User: The target is Na(+)-translocating NADH-quinone reductase subunit B from Gammaproteobacteria, possibly just one domain of it: MTIKELKKTFKQSQIPVQLLSQEGDIYLCQVDGKHLLRNNDASPAIFHSIGEAKETLGHHIAPHLQLVYSEAYDEMFHPEDKNQ

The starting binder is a nanobody: EVQLVESGGRLVRTGGSLRLSCAASGSTSNILFEGWFRQAPGKEREVVALIVVEDGVAWHADFVKGRFTISRDNAKNTVYLQMNSLKPEDTAVYYCAAHYAPLLKQYWGQGTQVTVSS

Predicted starting complex, target first:
């Protein structure tokens, strides 16, 4: 799915848009749990920061990005296990 | 479930060329993207190039554009990195990676050392 297609689809239905931190100092975007996001030229869409992803996707989509972390990192910083 | 094996890393002189290979085996049908990453000593791993498995469309980082080319042979489940005009700053361990949906899990090879002498 390209960024253009995502923007069009998101106007009709607010489908899940997940920004996924990966090793190699990159973020990938997964749409509707199925598709990796592509640039409009069909090349892989790669972001080097959350800010870059928000700027590229625009103000309609950016507030709805779901940030996904690794399970090992999430377990180490899970708030309900730590704070009394 | 996927095994990635890199090969082709060696010592080369500045201005030289080298081709890296990454053979994938196991459950390869669910791979969406493959790519090359590198890690120099004391630095974080960084993306070099990615390729979409379905249609062969590639992306290259700006620091290698015009010098490195990613390609894929679908029949062999093998991805290549052609490296031209090598510089000492290209010295690193080069890793092949595969990216799966829907978990977006990265699978990594063991790495192949590329050393570029002045």
């Amino acid at each position: 799915m390209t960024i253009k297609e995502l923007k069009k689809t998101f106007k009709q239905s607010q489908i899940p848009v997940q920004l996924l931190s990966q090793e190699g100092d990159i973020y990938l975007c997964q749409v509707d749990g199925k598709h990796l996001l592509r640039n409009n030229d069909a090349s892989p869409a790669i972001f080097h920061s959350i800010g870059e992803a928000k700027e590229t996707l625009g103000h309609h989509i950016a507030p709805h990005l779901q940030l996904v972390y690794s399970e090992a990192y999430d377990e180490m910083f899970h708030p309900e296990d730590k704070n009394q | 479930e996927v095994q990635l094996v890199e090969s082709g890393g060696r010592l080369v002189r500045t201005g030289g060329s080298l081709r890296l290979s990454c053979a994938a085996s196991g459950s390869t049908s669910n791979i969406l993207f493959e790519g090359w990453f590198r890690q120099a000593p004391g630095k974080e791993r960084e993306v070099v190039a990615l390729i979409v498995v379905e249609d062969g469309v590639a992306w290259h980082a700006d620091f290698v554009k015009g010098r490195f080319t990613i390609s894929r042979d679908n029949a062999k489940n093998t991805v290549y990195l052609q490296m031209n005009s090598l510089k000492p700053e290209d010295t690193a361990v080069y890793y092949c990676a595969a990216h799966y949906a829907p978990l977006l899990k990265q699978y990594w090879g063991q790495g192949t050392q590329v050393t570029v002498s002045s």

Where do they meet?

Reply: Every structure and binding effect here is predicted rather than measured. Numbering runs sequentially along each chain, not by an antibody scheme.

The binder's CDR3 lies against target strand residues L20, Q22, L28 and Q30, and CDR1 covers target L36. CDR2 meets target R38 and the loop carrying P44 and I46, while the framework reaches target E23 and I26.

User: Does E54->Y with L104->T make a stronger binder than the start?

Reply: No, predicted binding is about equivalent, so the starting design stays. Y54 gives up a salt bridge to target R38. The shorter T104 keeps target L20 and picks up V68, but loses Q30, L36 and a backbone hydrogen bond to Q22. The contacts don't explain why these losses cost so little.

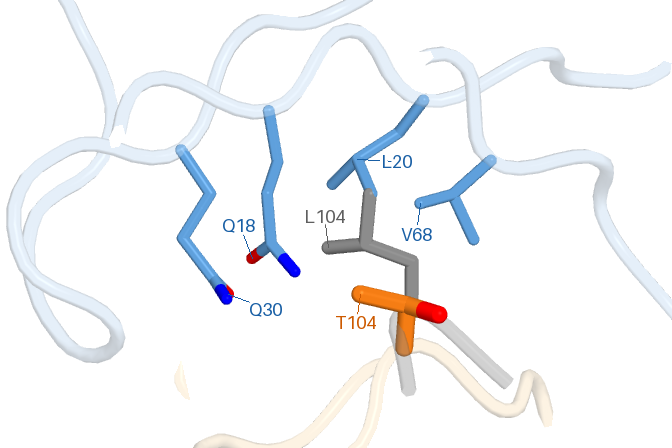
L104->T near target L20, Q30 and V68, with the old binder overlaid on the new pose, the old side chain gray, the new one orange and target residues blue. The close-ups each come from a single predicted structure, whose polar contacts are dashed; the text goes by what most predictions agree on, which may be fewer bonds.

User: Do V57->A, A101->S and Q106->R loosen the hold on the target?

Reply: No, the predicted hold becomes far firmer, making this the best design so far. In CDR3, Q106 rests on target Q22 and hydrogen-bonds to the E23 backbone. Long, positive R106 forms salt bridges to both target E23 and D74, hydrogen-bonds to Q22, and meets Y73 through packing and a backbone bond. S101 adds a hydrogen bond to the target G33 backbone, and CDR2's residue 57 moves from target A42 and S43 to P44. Pairing with two acids plausibly matters most, but the pose shifts and no edit is isolated.

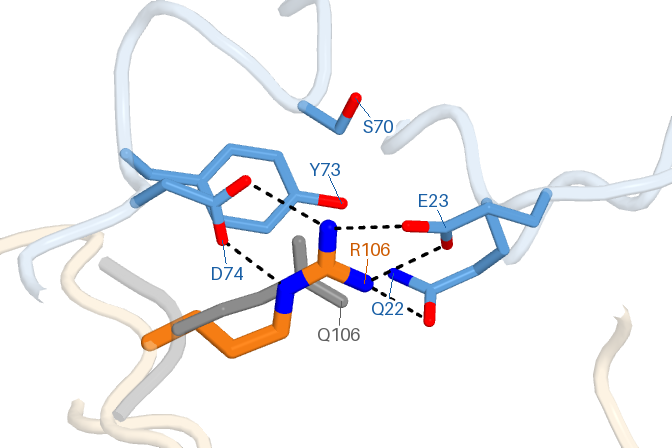
Q106->R near target Q22, E23, Y73 and D74, with the old binder overlaid on the new pose.

User: Building on that, do Y100->D and P102->S improve affinity?

Reply: Yes, predicted affinity improves, and both edits join the best design so far. Y100 only grazes target Q30 and P102 rests on target G33, while neither replacement makes a lasting contact. Nearby, binder H99 switches its hydrogen bond from target Q22 to Q30 and gains L20, and binder L32 reaches target K34. Binder S101 loses target G33, and L104 loses target L20. The benefit may be indirect, through CDR3 settling differently.

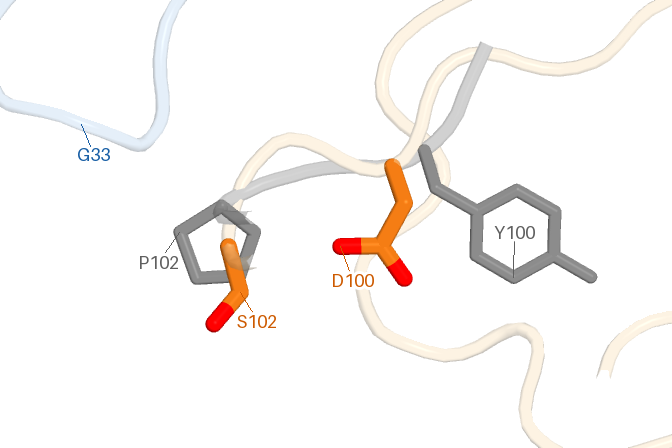
Y100->D and P102->S, shown with target G33.

User: Is the design with L32->I, F33->Y and R106->K stronger than the best design so far?

Reply: No, it is predicted to be weaker. In CDR1, I32 keeps target Q30 and K34 but loses H35 and L36, while Y33 turns packing against target Q22 into a hydrogen bond. K106 still bonds to target Q22 but loses both salt bridges, suggesting that positive charge alone cannot replace arginine's broad, forked tip.

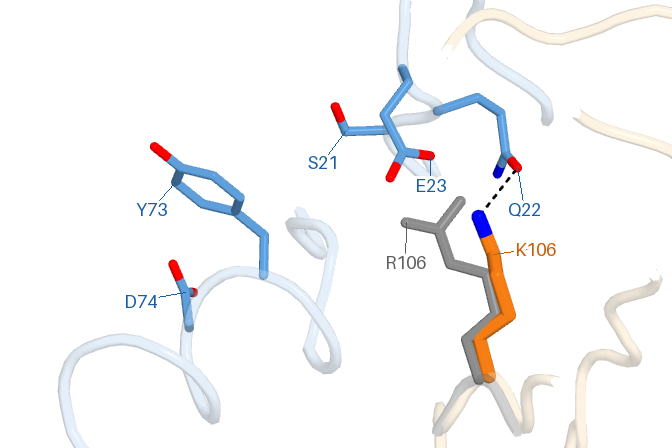
R106->K beside target Q22, E23 and D74.

User: Do A57->V and H99->Y reduce the binder's hold?

Reply: Yes, the modelled hold is reduced. V57 sits on target P44 just as alanine does. Y99 keeps target L20 but lacks histidine's hydrogen bond to Q30, and CDR1 loses touch with target K34 and L20. The larger ring may disturb the neighbouring loop.

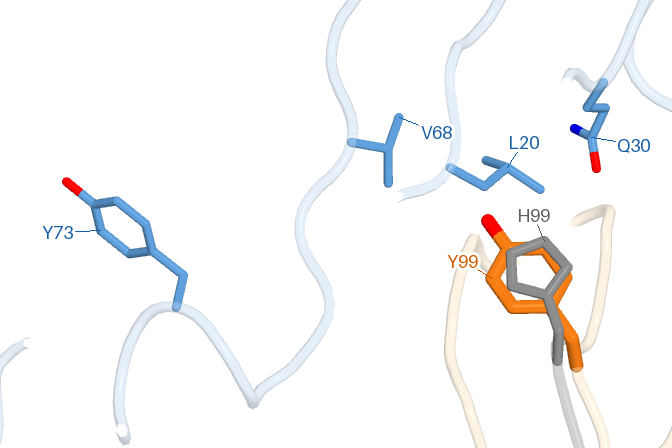
H99->Y among target L20, Q30, V68 and Y73.

User: Does affinity rise with L32->T, S101->Y and R106->L?

Reply: No, computed affinity drops sharply. L32 spans target Q30, K34, H35 and L36, whereas the smaller T32 merely brushes K34. Uncharged L106 leans on target Q22 without the hydrogen bond or salt bridges. The pose shifts, and Y101's new packing against target K34 apparently cannot compensate.

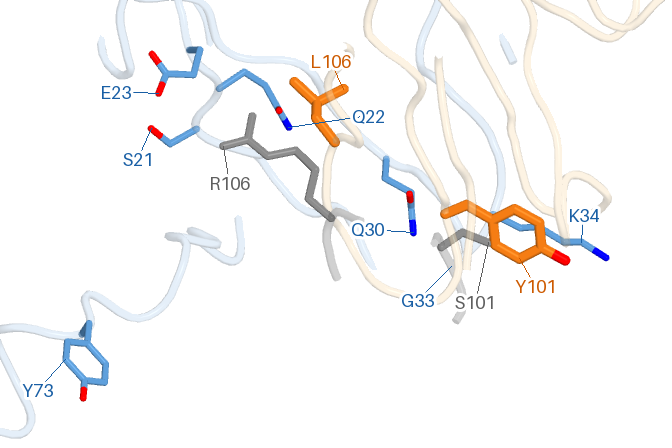
R106->L and S101->Y with target Q22, E23, Q30 and K34.

User: Would L104->N with R106->L give a stronger binder?

Reply: No, a far weaker one is predicted. N104 keeps target V68 and trades Q18 for a hydrogen bond to the Y69 backbone. L106 scarcely reaches target Q22 and E23, and in the shifted pose binder R45 also loses its salt bridge to target E23. Leaving the target's acids short of partners is a likely cost.

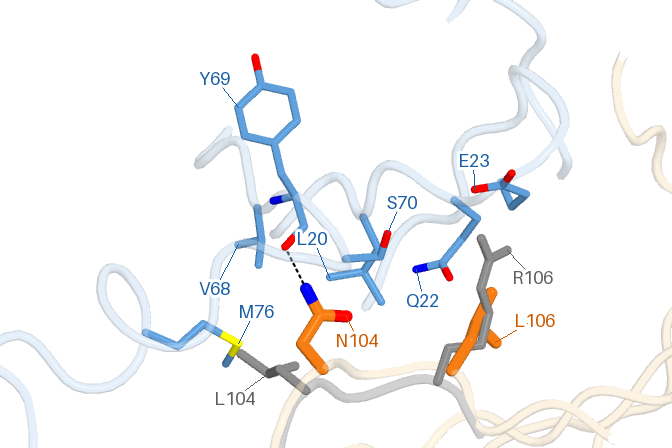
L104->N and R106->L near target Q22, E23, V68 and Y69, with the old binder overlaid on the new pose.

User: Do H99->Y, S101->A and R106->Q weaken the grip?

Reply: Yes, the predicted grip weakens. Q106 retains the hydrogen bond to target Q22 but cannot form salt bridges, and Y99 again loses the bond to target Q30. A101 preserves its own bond to target Q30, which uses the binder's backbone and needs no serine hydroxyl.

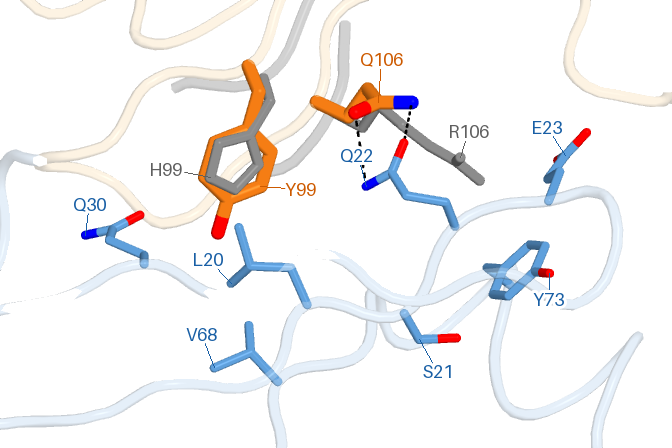
R106->Q and H99->Y with target L20, Q22, E23 and Q30.

User: Do H99->M and L104->T improve affinity?

Reply: No, expected affinity falls steeply. M99 leaves target L20 and Q30 for Y73. T104 gives up target Q18 and V68 and only skims A72 and Y73. CDR3 thus loses two footholds on the target's strands, which may explain the size of the drop.

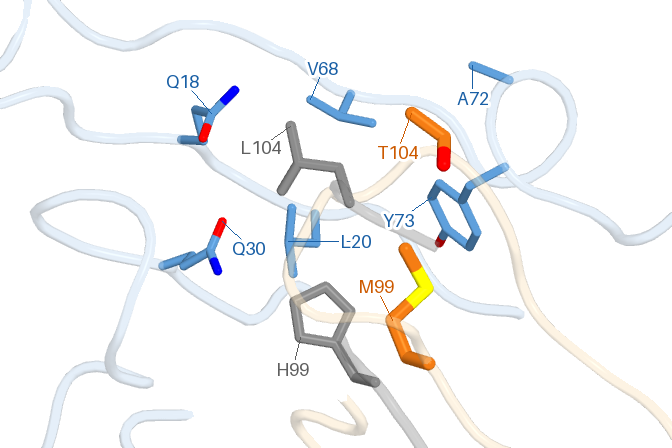
H99->M and L104->T with target Q18, L20, Q30, V68 and Y73.

User: Is binding stronger with W59->F and S101->T?

Reply: No, it is modelled as weaker. In CDR2, F59 touches the same target residues as tryptophan, I26 and I46, though with a smaller ring. Branched T101 loses the backbone hydrogen bond to target Q30. Either less nonpolar cover or the missing bond could be responsible.

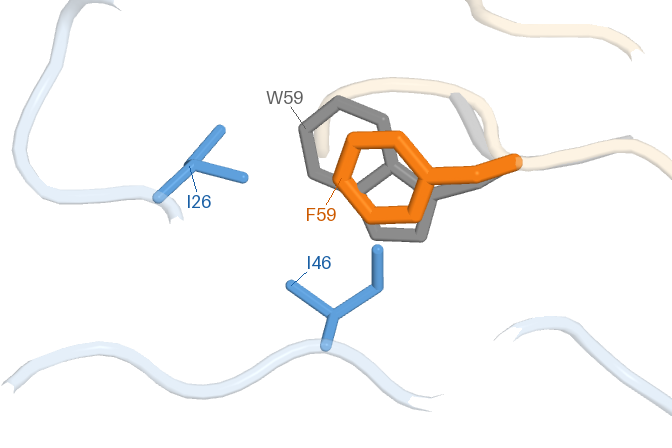
W59->F against target I26 and I46.

User: Do L32->A and F33->S loosen the hold?

Reply: Yes, the predicted hold is greatly reduced. Of leucine's partners, A32 keeps only target L36. F33 covers target L20, Q22, L28 and L36, while S33 hardly reaches the last two. Such small side chains probably leave this leucine-rich surface poorly covered.

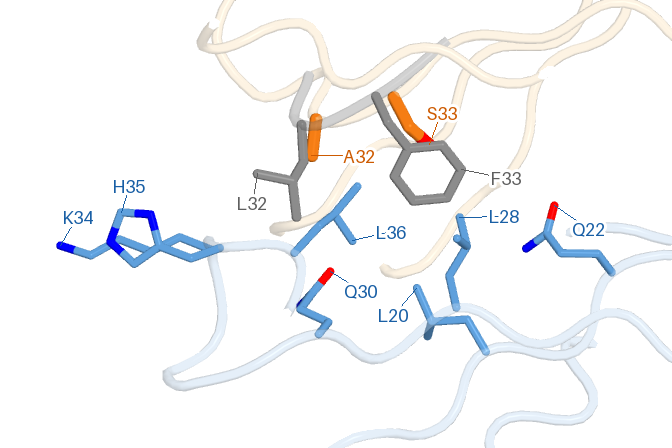
L32->A and F33->S over target L20, L28, K34 and L36.

User: Does affinity improve with L32->F, A58->L and W59->I?

Reply: No, predicted affinity is far lower. F32 keeps leucine's partners and adds target L20, but the pose shifts and binder F33 loses target L20, L28 and L36. I59 keeps target I46 and exchanges I26 for L28 and P44, while residue 58 only grazes target P44 either way. One reading is that extra bulk at binder position 32 displaces its neighbour, though the CDR2 edits could also move the pose.

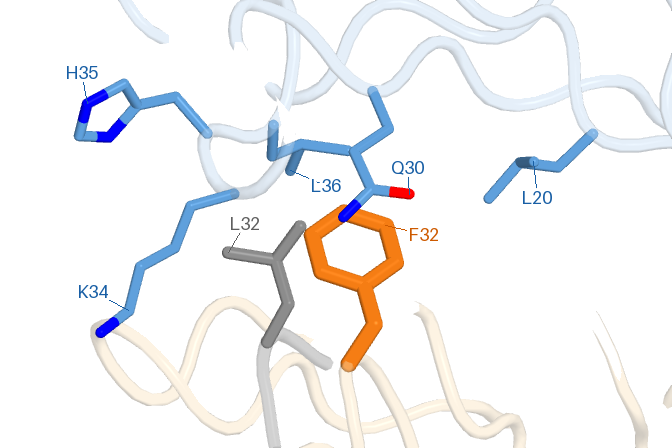
L32->F among target L20, Q30, K34, H35 and L36.

User: Do S101->E and K105->P make a stronger binder?

Reply: No, computed binding is much weaker. E101 keeps the backbone bond to target Q30, and residue 105 has little contact before or after. Yet the pose moves, taking binder L32 off target Q30, K34 and H35. The local contacts don't explain this, though proline may restrict CDR3's shape.

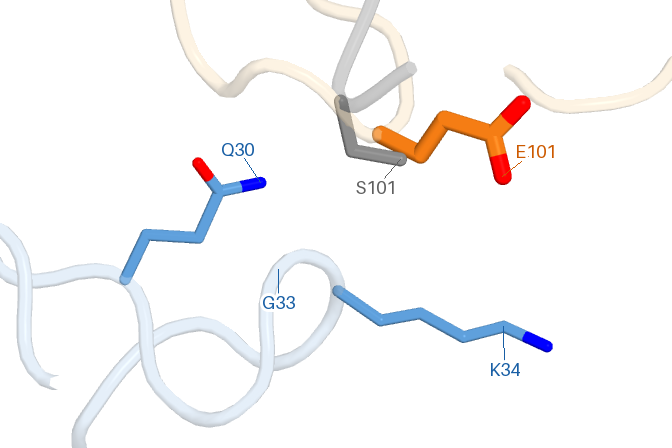
S101->E beside target Q30, G33 and K34.

User: Is the hold reduced by A57->I, W59->Y and H99->Y?

Reply: Yes, the prediction is a large reduction. I57 stays on target P44, but Y59 loses target I26 and Y99 lacks the bond to target Q30. Binder R45 also loses its salt bridge to target E23. Losses across separate parts of the interface probably add up.

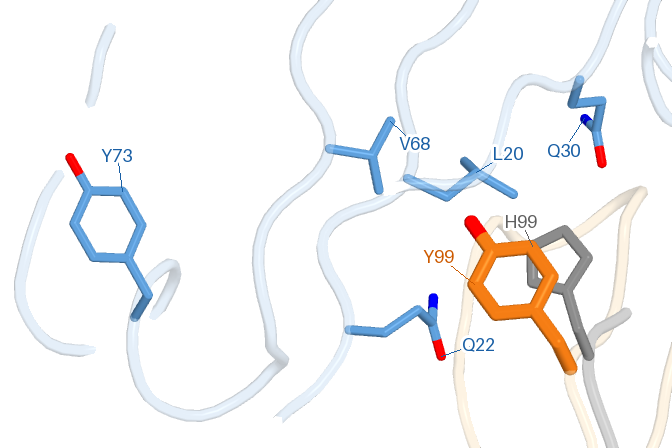
H99->Y near target L20, Q22 and Q30.

User: Do L32->H and S101->D raise affinity?

Reply: No, modelled affinity drops a long way. H32 hydrogen-bonds to the target backbone at K34 and L36 but no longer packs against Q30 or K34. D101 keeps its backbone bond to target Q30. As the pose shifts, binder F33 loses target L20 and Q22, and binder R45 its bridge to target E23. The new polar bonds seem a poor exchange.

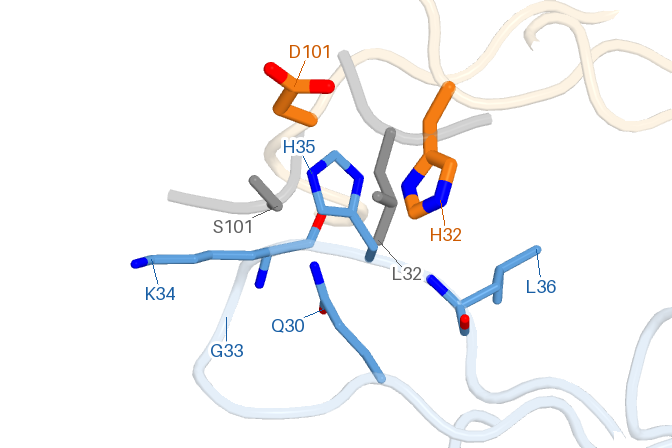
L32->H and S101->D with target Q30, K34, H35 and L36.

User: Is the design with A57->V, H99->Y and S101->A any stronger?

Reply: No, it is expected to be weaker. V57 only skims the target around P44, A101 keeps its backbone bond, and Y99 again retains target L20 without bonding to Q30. Every design replacing binder H99 loses that bond and fares worse, which implicates the histidine, although it is never changed alone.

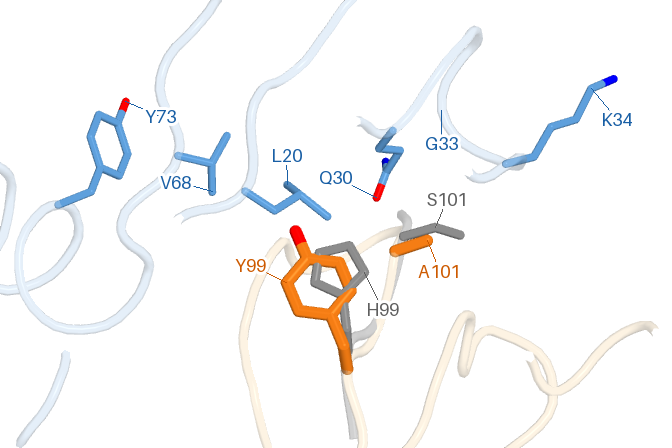
H99->Y and S101->A with target L20, Q30, G33 and K34.

User: Do L32->I and L104->D weaken the hold?

Reply: Yes, the computed hold is far weaker. I32 keeps target Q30 and L36 but loses K34 and H35, so isoleucine again covers less than leucine. D104 loses target Q18 and places a charge against nonpolar V68, which is probably unfavorable. Binder S101's bond to target Q30 also disappears.

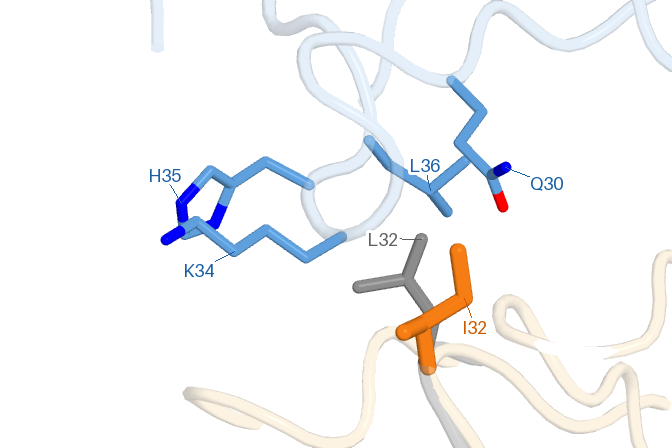
L32->I beside target Q30, K34, H35 and L36.

User: Is affinity improved by S101->H, K105->V and R106->Y?

Reply: No, predicted affinity falls heavily, despite added contacts. H101 gains target G33 and K34, and V105 settles on target Y73. Y106 keeps the hydrogen bond to target Q22 and adds backbone bonds with E71 and Y73. The salt bridges to target E23 and D74 are gone, however, and may be worth more than these additions.

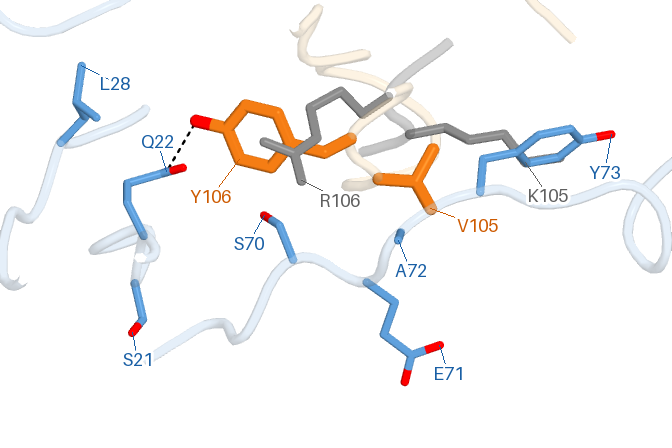
R106->Y and K105->V with target Q22, S70, E71 and Y73.

User: Do F33->L, D55->E and A58->R give a stronger binder?

Reply: No, predicted binding is far weaker. L33 keeps target L28 and reaches P44 but loses L20, Q22 and L36. The pose shifts, and binder L32 leaves target Q30, K34 and H35. E55 preserves the salt bridge to target R38 and R58 makes only glancing contact, so the missing aromatic ring is the likeliest cause.

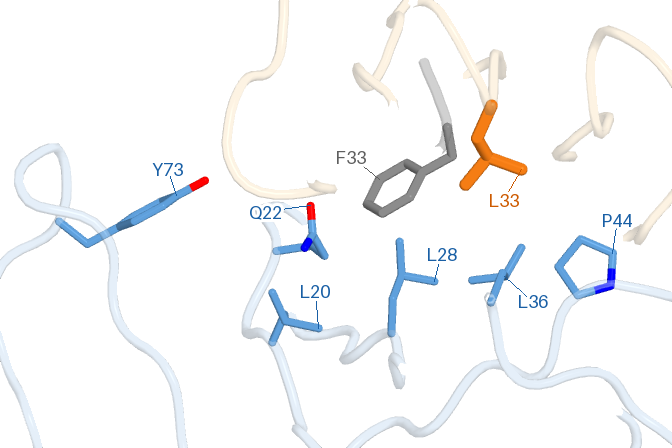
F33->L among target L20, Q22, L28, L36 and P44.

User: Which design is best overall?

Reply: The one carrying V57->A, Y100->D, A101->S, P102->S and Q106->R. It is predicted to bind far better than the start, with a confidently modelled interface.

Its sequence is: EVQLVESGGRLVRTGGSLRLSCAASGSTSNILFEGWFRQAPGKEREVVALIVVEDGAAWHADFVKGRFTISRDNAKNTVYLQMNSLKPEDTAVYYCAAHDSSLLKRYWGQGTQVTVSS

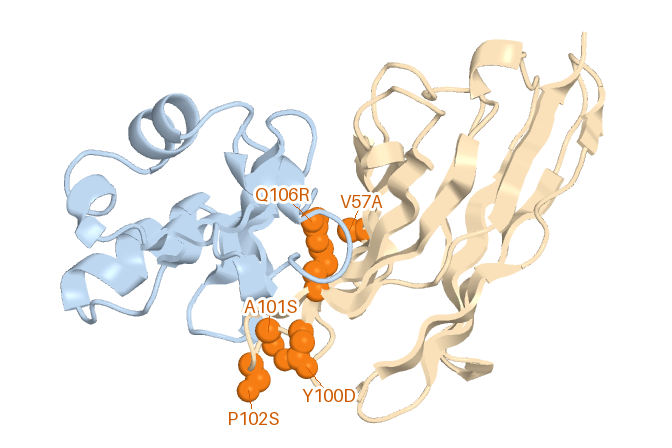
The final complex, with the target pale blue, the binder pale orange and side chains that differ from the start as orange spheres.

User: What does this target want from a binder?

Reply: Because the edits come in groups, each position's role is an inference. The predictions favor arginine at binder position 106, joining framework R45 against the target's acidic E23 and D74. Over the target's strands, they favor nonpolar side chains of a particular shape: binder L32 across target Q30 and K34 to L36, aromatic F33 on target L20, L28 and L36, and L104 on target Q18 and V68.

They also favor binder H99 and the backbone of a small residue such as S101 hydrogen-bonding to target Q30, with D100 and S102 perhaps helping through loop shape. In CDR2, the favored design has W59 over target I26 and I46, small A57 at target P44, and acidic D55 opposite target R38.

The predictions disfavor replacing binder R106, even with lysine, swapping H99 for tyrosine or methionine, shrinking W59, reshaping L32 or F33, and making L104 polar in the final design. Extra contacts elsewhere are not predicted to repay the loss of those salt bridges or that packing.